The target is lipase 2 from Bacillota.

Target sequence: MKSFICEMFYKQRAAFEQSCASRGKEYPLPEDVFLQSDIFYDEKHVPAHRLDVYRPRGRDGEILPVIVNVHGGGLLIGNKEFNRPFCASLCEAGYLVFSIEYRLIPDCLFYDQLTDLHLALDFIRDHLTEYGGDISHIYACGDSGGACLLTYGIAMQRSTALAQAAGVTPSDLPVRALGLVSGMFYTNRLDQIGLFLPRYLYGRHYKKSAFAPYVSPEHPDIVTSLPPSLLITSDNDNLQSYTLNFEKALRRHQMPHKLINYPKDPRLTHAFSAFYPELPESREVIHHLIHFFEHTGEECKGGCVS

Starting binder sequence: DKEEKLEELVELILDFIERVEENPGRFTREDVEEEMEKLLKLFKKNGLDPELFEFFVQFLNDFYEKYLEERD

In silico complex, binder last:
């Protein structure tokens, strides 16, 4: 008998691919953006181990600041092409952008997704000079499930205990700040999203594992290990409470961060900057990310100690 | 507390589903129906949110329909 839960997840993925994912591949790039797509970041050429590189045209030979983008989709769905308009906008702002792909639940566990992230970060580190990236100005952003993956992935660069509990060897690529857009920060909430997800993220017996304390994103080893973080949500985001609660955890630990919460507007839904890139507010999200990254030193005054 | 009891109930439901999926021939239709009833009674006994109860009823019914289809 085929797995009922896995079939449910595959149905969600198929529905997303039918309605949303193909539009990213057909998105006309701005004339000032150069794209290299589907570069493998491992030697085994695992199909999900691909990234895209966005570079501003006419700036060859310049060393550019870097953004790593991690796509959303609840860790179950989505692809790097869905974020193509978002990544192109970041690139137009003068950034070298790496947009990564990774394996999806239920084909793997969350630990495998963290491994994929760090393999991609190692590839970026090893090829940064080739692509013209500035090692001193590397930032990362992600939406929804991508923000979840980044939160854990970047925290474990500074927390050996977290990395060991996950069984992951973190990359040493220095990420200076995070942009966390409509983050799916919690998998331990007892709502319709969180009921089945933990078993398929962390494994059948995860409550007895070394990782069990870290299922809560508010664990001090996670929260105090993050670089300065910009959190973005809206009153019409169905996951708004996750961002607001995680902001409280950052504030409680006196971690440098900023919250941007868009007011009630039916257009400004979950991850609207990825789904509706033409909205003025979606363009404002790009500006907020760039401004935050450019001013990271000012944001770090009280708590940016590694 | 109620959150810990809900987590335990979810694990029981998923364990049940996996046992049926691994060994479908070891379960009669009546065996599956009885276990589903036990799980739903346990949900009510723990005084959990009515919206979640309705969700679990529909979830278990969807599983039961799949079980019936794959027996043939």
């Amino acid at each position: 008998m085929k797995s009922f839960i896995c079939e449910m997840f595959y149905k969600q993925r198929a529905a997303f691919e039918q309605s949303c994912a193909s539009r990213g591949k057909e998105y006309p790039l701005p004339e000032d953006v150069f794209l290299q797509s589907d570069i493998f970041y491992d030697e085994k050429h695992v199909p999900a181990h691909r990234l895209d590189v966005y570079r501003p045209r006419g700036r060859d030979g310049e060393i550019l600041p870097v953004i790593v983008n991690v796509h959303g989709g609840g860790l179950l769905i989505g692809n790097k092409e869905f974020n193509r308009p978002f990544c192109a906008s970041l690139c137009e702002a003068g950034y070298l952008v790496f947009s990564i792909e990774y394996r999806l639940i239920p084909d793997c566990l969350f630990y495998d997704q963290l491994t994929d992230l760090h393999l991609a970060l190692d590839f970026i580190r090893d090829h940064l000079t080739e692509y013209g990236g500035d090692i001193s100005h590397i930032y990362a952003c992600g939406d929804s499930g991508g923000a979840c993956l980044l939160t854990y992935g970047i925290a474990m660069q500074r927390s050996t205990a977290l990395a060991q509990a996950a069984g992951v060897t973190p990359s040493d690529l220095p990420v200076r700040a995070l942009g966390l857009v409509s983050g799916m920060f919690y998998t331990n909430r007892l709502d319709q999203i969180g009921l089945f997800l933990p078993r398929y993220l962390y494994g059948r017996h995860y409550k007895k594992s070394a990782f069990a304390p870290y299922v809560s994103p508010e664990h001090p080893d996670i929260v105090t290990s993050l670089p300065p973080s910009l959190l973005i949500t809206s009153d019409n985001d169905n996951l708004q409470s996750y961002t607001l609660n995680f902001e409280k955890a950052l504030r409680r630990h006196q971690m440098p961060h900023k919250l941007i919460n868009y007011p009630k507007d039916p257009r400004l839904t979950h991850a609207f900057s990825a789904f509706y890139p033409e909205l003025p507010e979606s363009r404002e999200v790009i500006h907020h990310l760039i401004h935050f990254f450019e001013h990271t030193g000012e944001e770090c005054k009280g708590g940016c100690v590694s | 507390d109620k959150e810990e009891k809900l987590e335990e109930l979810v694990e029981l439901i998923l364990d049940f589903i996996e046992r049926v999926e691994e060994n479908p021939g070891r379960f009669t239709r009546e065996d599956v129906e009885e276990e589903m009833e036990k799980l739903l009674k346990l949900f009510k006994k723990n005084g959990l949110d009515p919206e979640l109860f309705e969700f679990f009823v529909q979830f278990l019914n969807d599983f039961y329909e799949k079980y019936l289809e794959e027996r043939d």

All structures and binding outcomes here are computed predictions, not measurements.

## Trial 1

What happens when the binder takes Glu11 to Phe in helix 1 and Lys66 to Arg in helix 3?

Result: A predicted loss. Phe11 gives up a salt bridge and hydrogen bond to target Arg199. Arg66 keeps the salt bridge to target Glu7 but loses the Met1 contact and the hydrogen bond to Lys2's backbone, which may loosen the hold on the target's N-terminus.

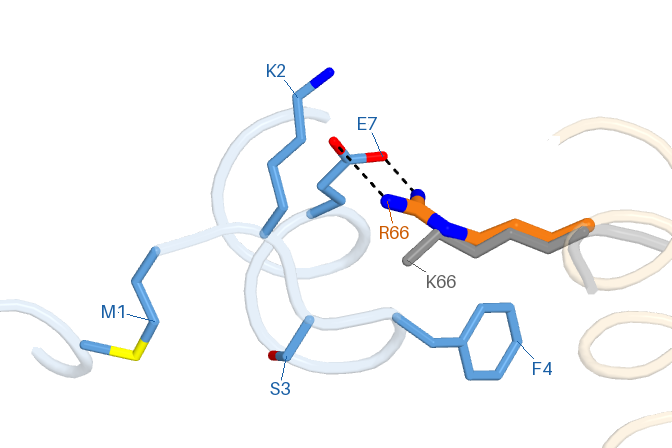
Binder Lys66 to Arg near target Met1, Lys2, Phe4 and Glu7, with the old side chain gray, the new orange and the target blue. In every panel, a dashed line is a polar contact in that particular model; the text follows the consensus of the predictions, so the two can differ.

## Trial 2

How do Glu3 to Lys and Glu7 to Asp, both in binder helix 1, fare?

Result: The calculation favors them, and this becomes the parent sequence. Glu3 touched only target Leu190; Lys3 also reaches Asn188, Arg189, Gly194 and Leu195, and hydrogen-bonds to Gly194's backbone. A long side chain tipped with an amine plausibly suits this loop and its neighboring carbonyl. Asp7 keeps the salt bridge to target Lys207.

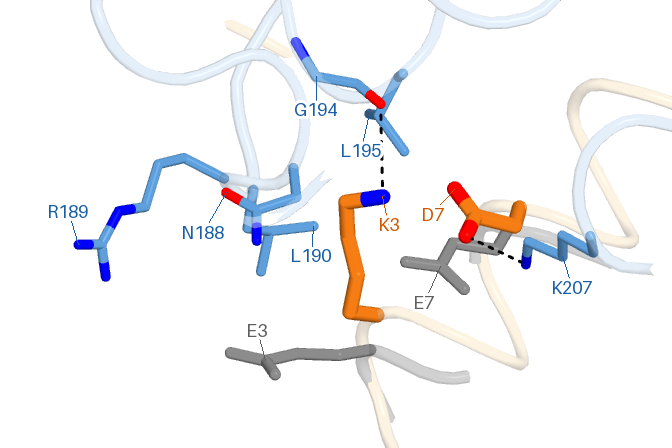
Binder Glu3 to Lys and Glu7 to Asp near target Asn188, Leu190, Gly194 and Lys207.

## Trial 3

What of three ring-bearing substitutions in the binder: Glu11 to Tyr, Glu21 to His (late helix 1) and Lys66 to Tyr?

Result: A large predicted loss, with no reliable binding pose. In the parent sequence, Glu21 hydrogen-bonds to target Phe4's backbone, while Glu11 and Lys66 form salt bridges. Any of these changes could be responsible.

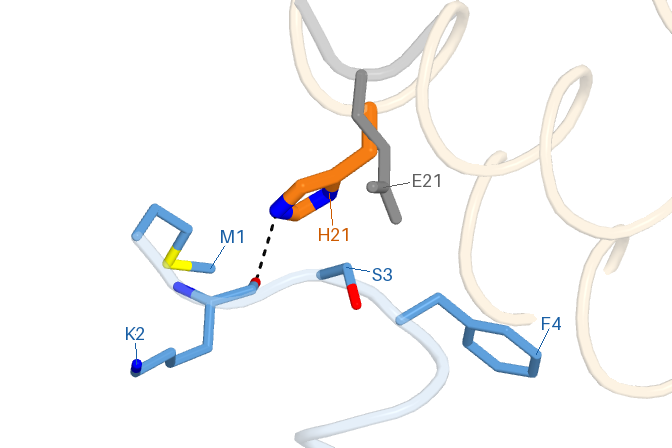
Binder Glu21 to His near target Met1 through Phe4.

## Trial 4

Suppose the binder takes Glu11 to Ala, Ile17 to Met (helix 1), Asp31 to Glu (helix 2) and Lys66 to Tyr?

Result: A predicted gain, and all four are carried forward. Met17 adds target Ile5 to its Phe4 contact. Tyr66 loses the salt bridge to target Glu7 but lies against Met1, Lys2 and Phe4, keeping the backbone hydrogen bond. Broader packing may outweigh the lost charge pairs, including the one Ala11 cannot make with target Arg199. Glu31 makes no lasting contact.

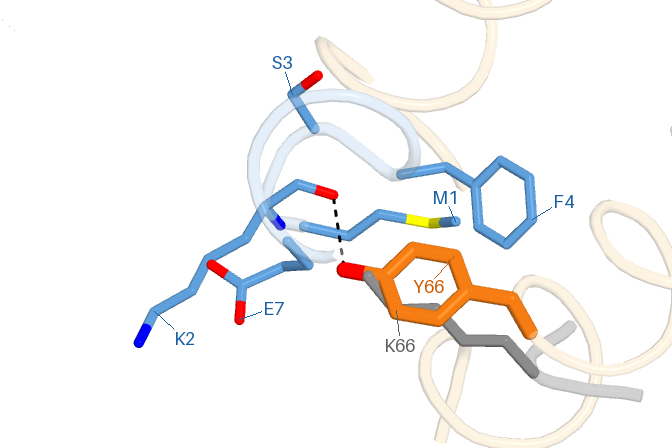
Binder Lys66 to Tyr near target Met1, Lys2, Phe4 and Glu7.

## Trial 5

What follows from Glu4 to Leu, Val20 to Thr and Glu21 to Ile in binder helix 1?

Result: The set is strongly disfavored, and no convincing complex emerges. Glu4 and Val20 only grazed the target. Suspicion therefore falls on Ile21, whose side chain cannot hydrogen-bond to target Phe4's backbone.

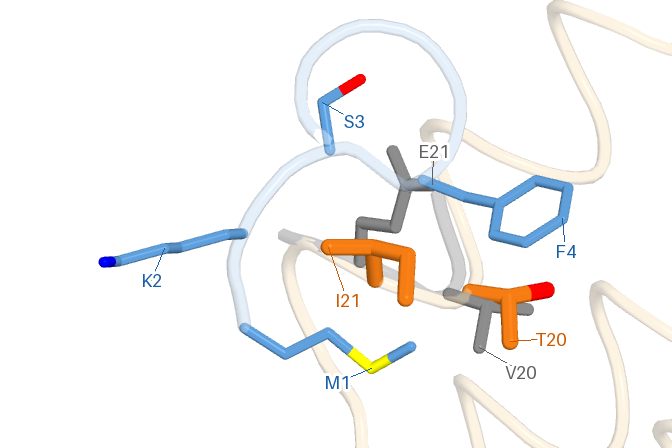
Binder Glu21 to Ile and Val20 to Thr near target Met1 through Phe4, overlaid on the parent's pose.

## Trial 6

How does the binder respond to Glu21 to Ala, Glu33 to Arg and Leu42 to Ala (both helix 2), and Asp62 to Gly (helix 3)?

Result: The calculation disfavors this variant. Ala21 retains only a contact with target Met1, and Gly62 nearly loses Phe4. Glycine may also destabilize the helix. The helix 2 positions have no lasting target contact.

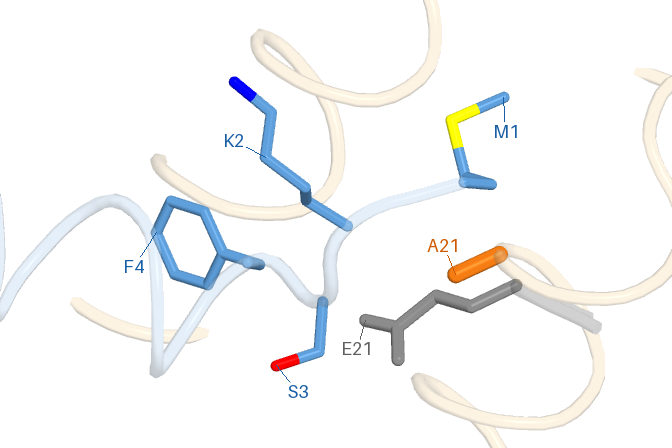
Binder Glu21 to Ala near target Met1 through Phe4.

## Trial 7

What about binder Gly25 to Glu (in a loop), Lys38 to Arg (helix 2) and Phe59 to Ile (helix 3)?

Result: A predicted gain makes this the parent sequence. Only position 59 touches the target, trading Phe4, Ile5 and Phe196 for Met8. Meanwhile binder Leu14 reaches target Tyr200, and binder Leu52 reaches Asp191 and Gln192. The smaller side chain may let the helices settle differently, though other contacts vanish and the cause is uncertain.

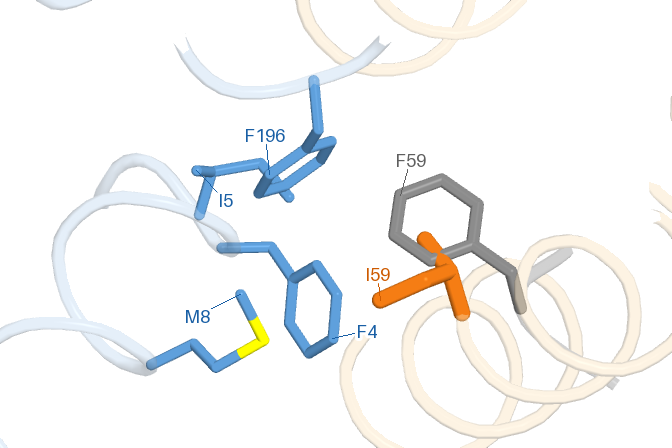
Binder Phe59 to Ile near target Phe4, Ile5, Met8 and Phe196.

## Trial 8

What do Ala11 to Gln, Phe63 to Glu (helix 3) and Tyr66 to Trp do in the binder?

Result: They bring a large predicted loss and leave the pose undetermined. Ala11 hardly touched the target, but Phe63 and Tyr66 both rested against target Phe4. Glu63 would put a charge beside that nonpolar ring, and Trp66 may be too bulky.

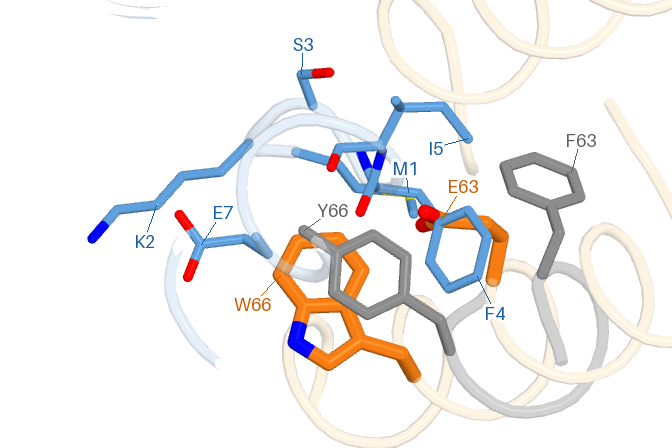
Binder Tyr66 to Trp and Phe63 to Glu near target Met1, Phe4 and Ile5, overlaid on the parent's pose.

## Trial 9

Consider binder Asp15 to Met (helix 1), Glu21 to Asp, Phe63 to Leu and Tyr67 to Asp (helix 3): what changes?

Result: Strongly disfavored, with no dependable pose. Met15 cannot replace Asp15's salt bridges to target Arg199 and Arg204. The other mutations shorten side chains that met target Met1 or Phe4, so two regions are probably disturbed.

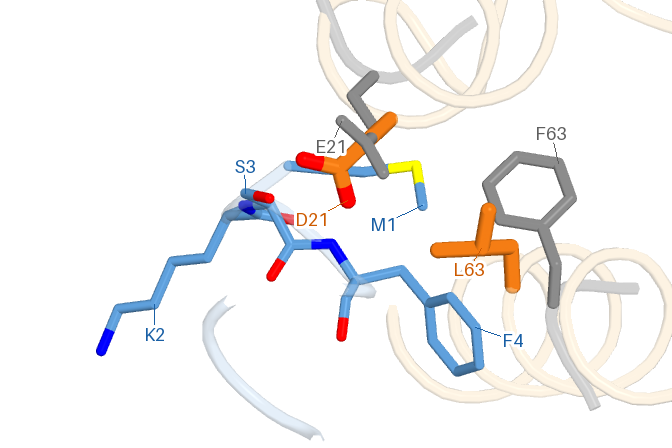
Binder Glu21 to Asp and Phe63 to Leu near target Met1 through Phe4, overlaid on the parent's pose.

## Trial 10

What comes of Ile13 to Leu and Arg19 to Glu in binder helix 1?

Result: Predicted binding is essentially unchanged, and the parent sequence stays. Neither position holds a target contact before or after, which may explain why even a charge reversal is tolerated.

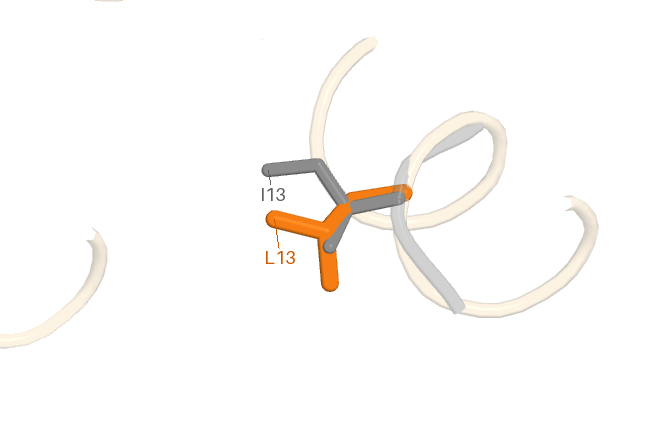
Binder Ile13 to Leu, with no target residue close enough to draw.

## Trial 11

How does the binder fare with Lys3 to Leu, Val10 to Leu (helix 1) and Leu52 to Ile (helix 3)?

Result: The predicted loss is large. Leu3 loses the hydrogen bond to target Gly194 and touches only Leu190. Ile52 also keeps only Leu190, dropping Asp191, Gln192 and Leu195. Leu10 adds target Phe196, apparently too little to compensate.

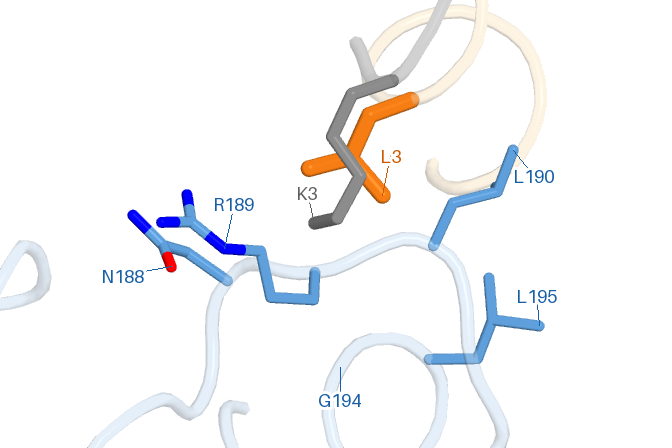
Binder Lys3 to Leu near target Asn188, Leu190, Gly194 and Leu195.

## Trial 12

And with binder Leu14 to Phe (helix 1), Glu21 to Tyr and Phe55 to Asn (helix 3)?

Result: The calculation strongly disfavors them and cannot place the binder reliably. Leu14 fitted against target Ile5, Arg199 and Tyr200, where a ring may crowd. Asn55 removes an aromatic partner for target Phe196, and Tyr21 removes the carboxylate near the target's N-terminus.

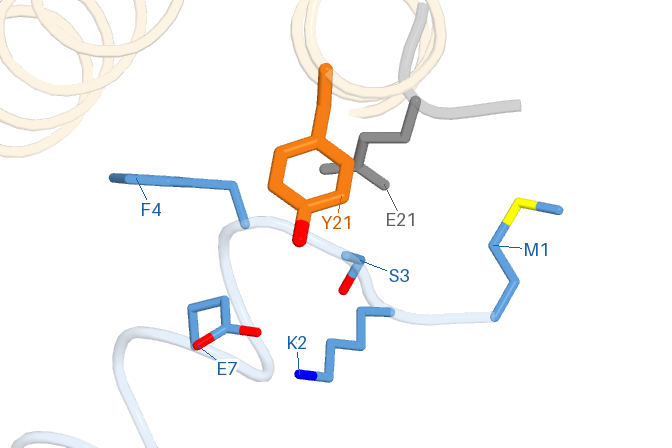
Binder Glu21 to Tyr near target Met1 through Phe4 and Glu7.

## Trial 13

What if the binder takes Leu6 to Phe (helix 1), Glu21 to Gln, Pro24 to Asp (loop) and Asp62 to His?

Result: This is a predicted loss. Phe6 and His62 keep their contacts with target Leu190 and Phe4, respectively. Gln21 hydrogen-bonds to the backbone of target Lys2 and Phe4 but loses the backbone bond to Met1. Asp24 and binder Tyr67 both release Met1, suggesting a looser N-terminus.

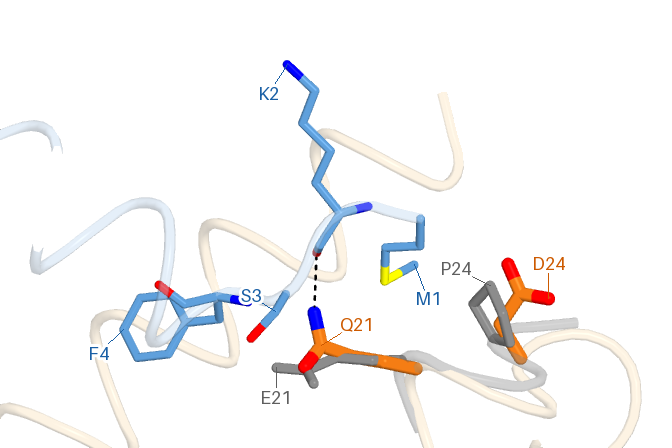
Binder Glu21 to Gln and Pro24 to Asp near target Met1 through Phe4.

## Trial 14

How do Asp7 to Phe, Asp15 to Glu and Glu18 to Trp, all in binder helix 1, compare?

Result: A large predicted loss, without a credible pose. Asp7 paired with target Lys207, and Asp15 and Glu18 with Arg199 and Arg204. Only Glu15 keeps a charge, and aromatic rings probably suit this basic patch poorly.

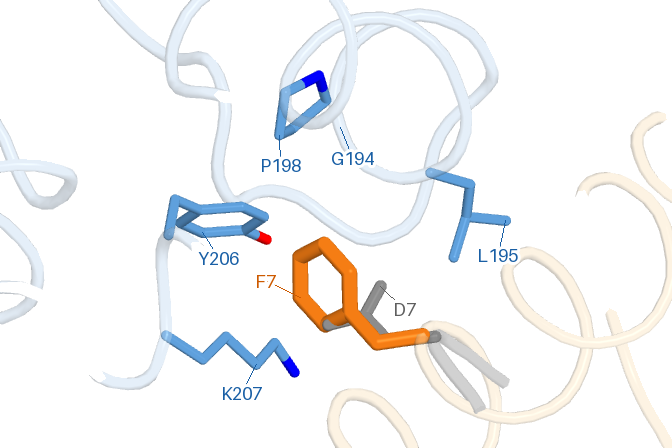
Binder Asp7 to Phe near target Leu195, Tyr206 and Lys207, overlaid on the parent's pose.

## Trial 15

What is the effect of binder Lys3 to Arg, Phe55 to Val and Phe56 to His (helix 3)?

Result: The trio is heavily disfavored. Arg3 hydrogen-bonds to the backbone of target Asn188, Arg189 and Gly194, but no longer touches Leu195. Val55 loses target Phe196, and His56 shifts from Leu195 to Phe196. Extra hydrogen bonds apparently cannot offset the weaker nonpolar packing.

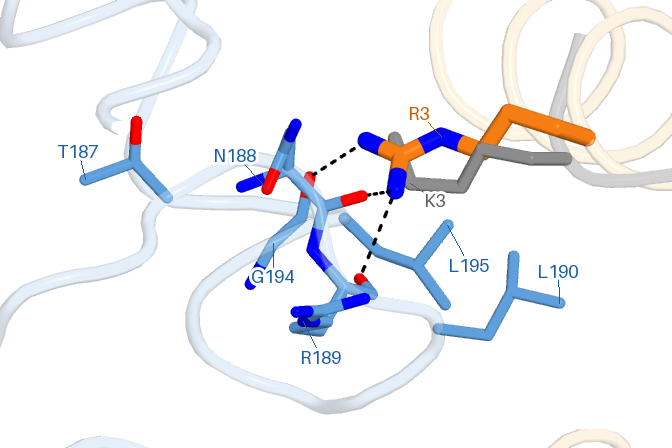
Binder Lys3 to Arg near target Thr187 through Leu190, Gly194 and Leu195.

## Trial 16

What happens with binder Lys3 to Arg, Glu21 to Pro and Phe55 to Met?

Result: The calculation gives a large loss. Here Arg3 reaches only target Asn188 and Leu190. Pro21 loses both hydrogen bonds to the target's N-terminus and may distort the helix. Met55 keeps its contacts with target Gln192 and Phe196.

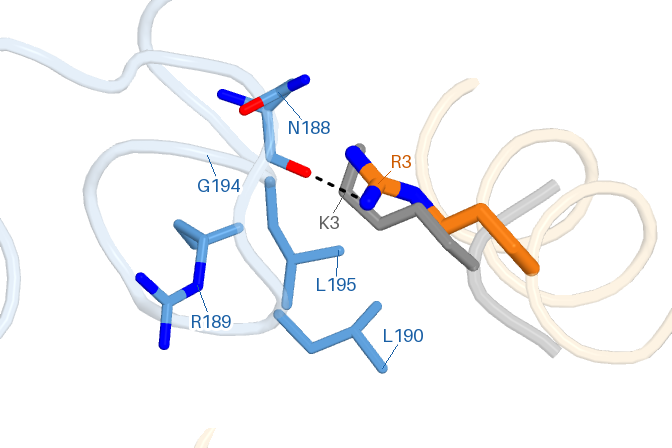
Binder Lys3 to Arg near target Asn188, Leu190 and Gly194.

## Trial 17

How do binder Lys3 to Glu, Phe55 to Tyr and Phe56 to Trp fare?

Result: They are strongly disfavored by the calculation. Glu3 again touches only target Leu190; its carboxylate cannot donate a hydrogen bond to Gly194. Tyr55 loses target Phe196, and Trp56 trades Leu195 for Phe196, so larger rings seem to offer no better fit.

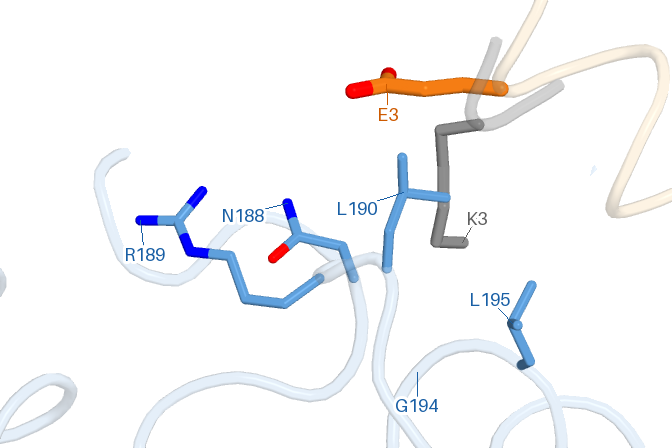
Binder Lys3 to Glu near target Asn188, Leu190, Gly194 and Leu195.

## What the predictions favor

The best design comes from trial 7 and includes the mutations of trials 2 and 4. Its predicted gain over the start is large, and its modelled interface is confident.

Final binder sequence: DKKEKLDELVALILDFMERVEENPERFTREEVEEEMERLLKLFKKNGLDPELFEFFVQILNDFYEYYLEERD

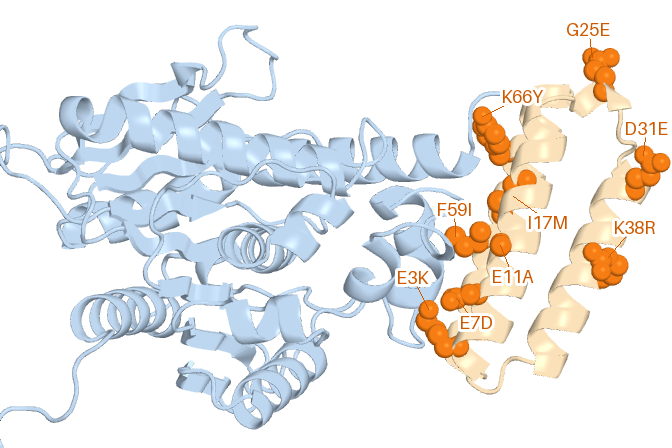
The final complex, with the target pale blue, the binder pale orange and side chains that differ from the start as orange spheres.

Because mutations always came in groups, single-position preferences remain inferences. Around the target's N-terminus, the predictions favor binder Glu21 for backbone hydrogen bonding, with Pro24, Phe63, Tyr66 and Tyr67 covering target Met1 and Phe4. Around target Asn188 to Gly194, they favor binder Lys3 and Leu52.

In between, they favor nonpolar binder side chains: Val10, Leu14, Met17, Phe55, Phe56 and Ile59 meet target Ile5, Met8, Leu195, Phe196 and Tyr200. Acidic binder residues suit the basic edge, with Asp7 facing target Lys207, and Asp15 and Glu18 facing Arg199 and Arg204. Binder position 11 can be small.

Avoid replacing binder Lys3, Glu21 or Phe55, since every variant that does so is disfavored, even with similar side chains. The predictions also argue against removing the acids at 7, 15 and 18, or putting polar residues in place of the phenylalanines at 55, 56 and 63.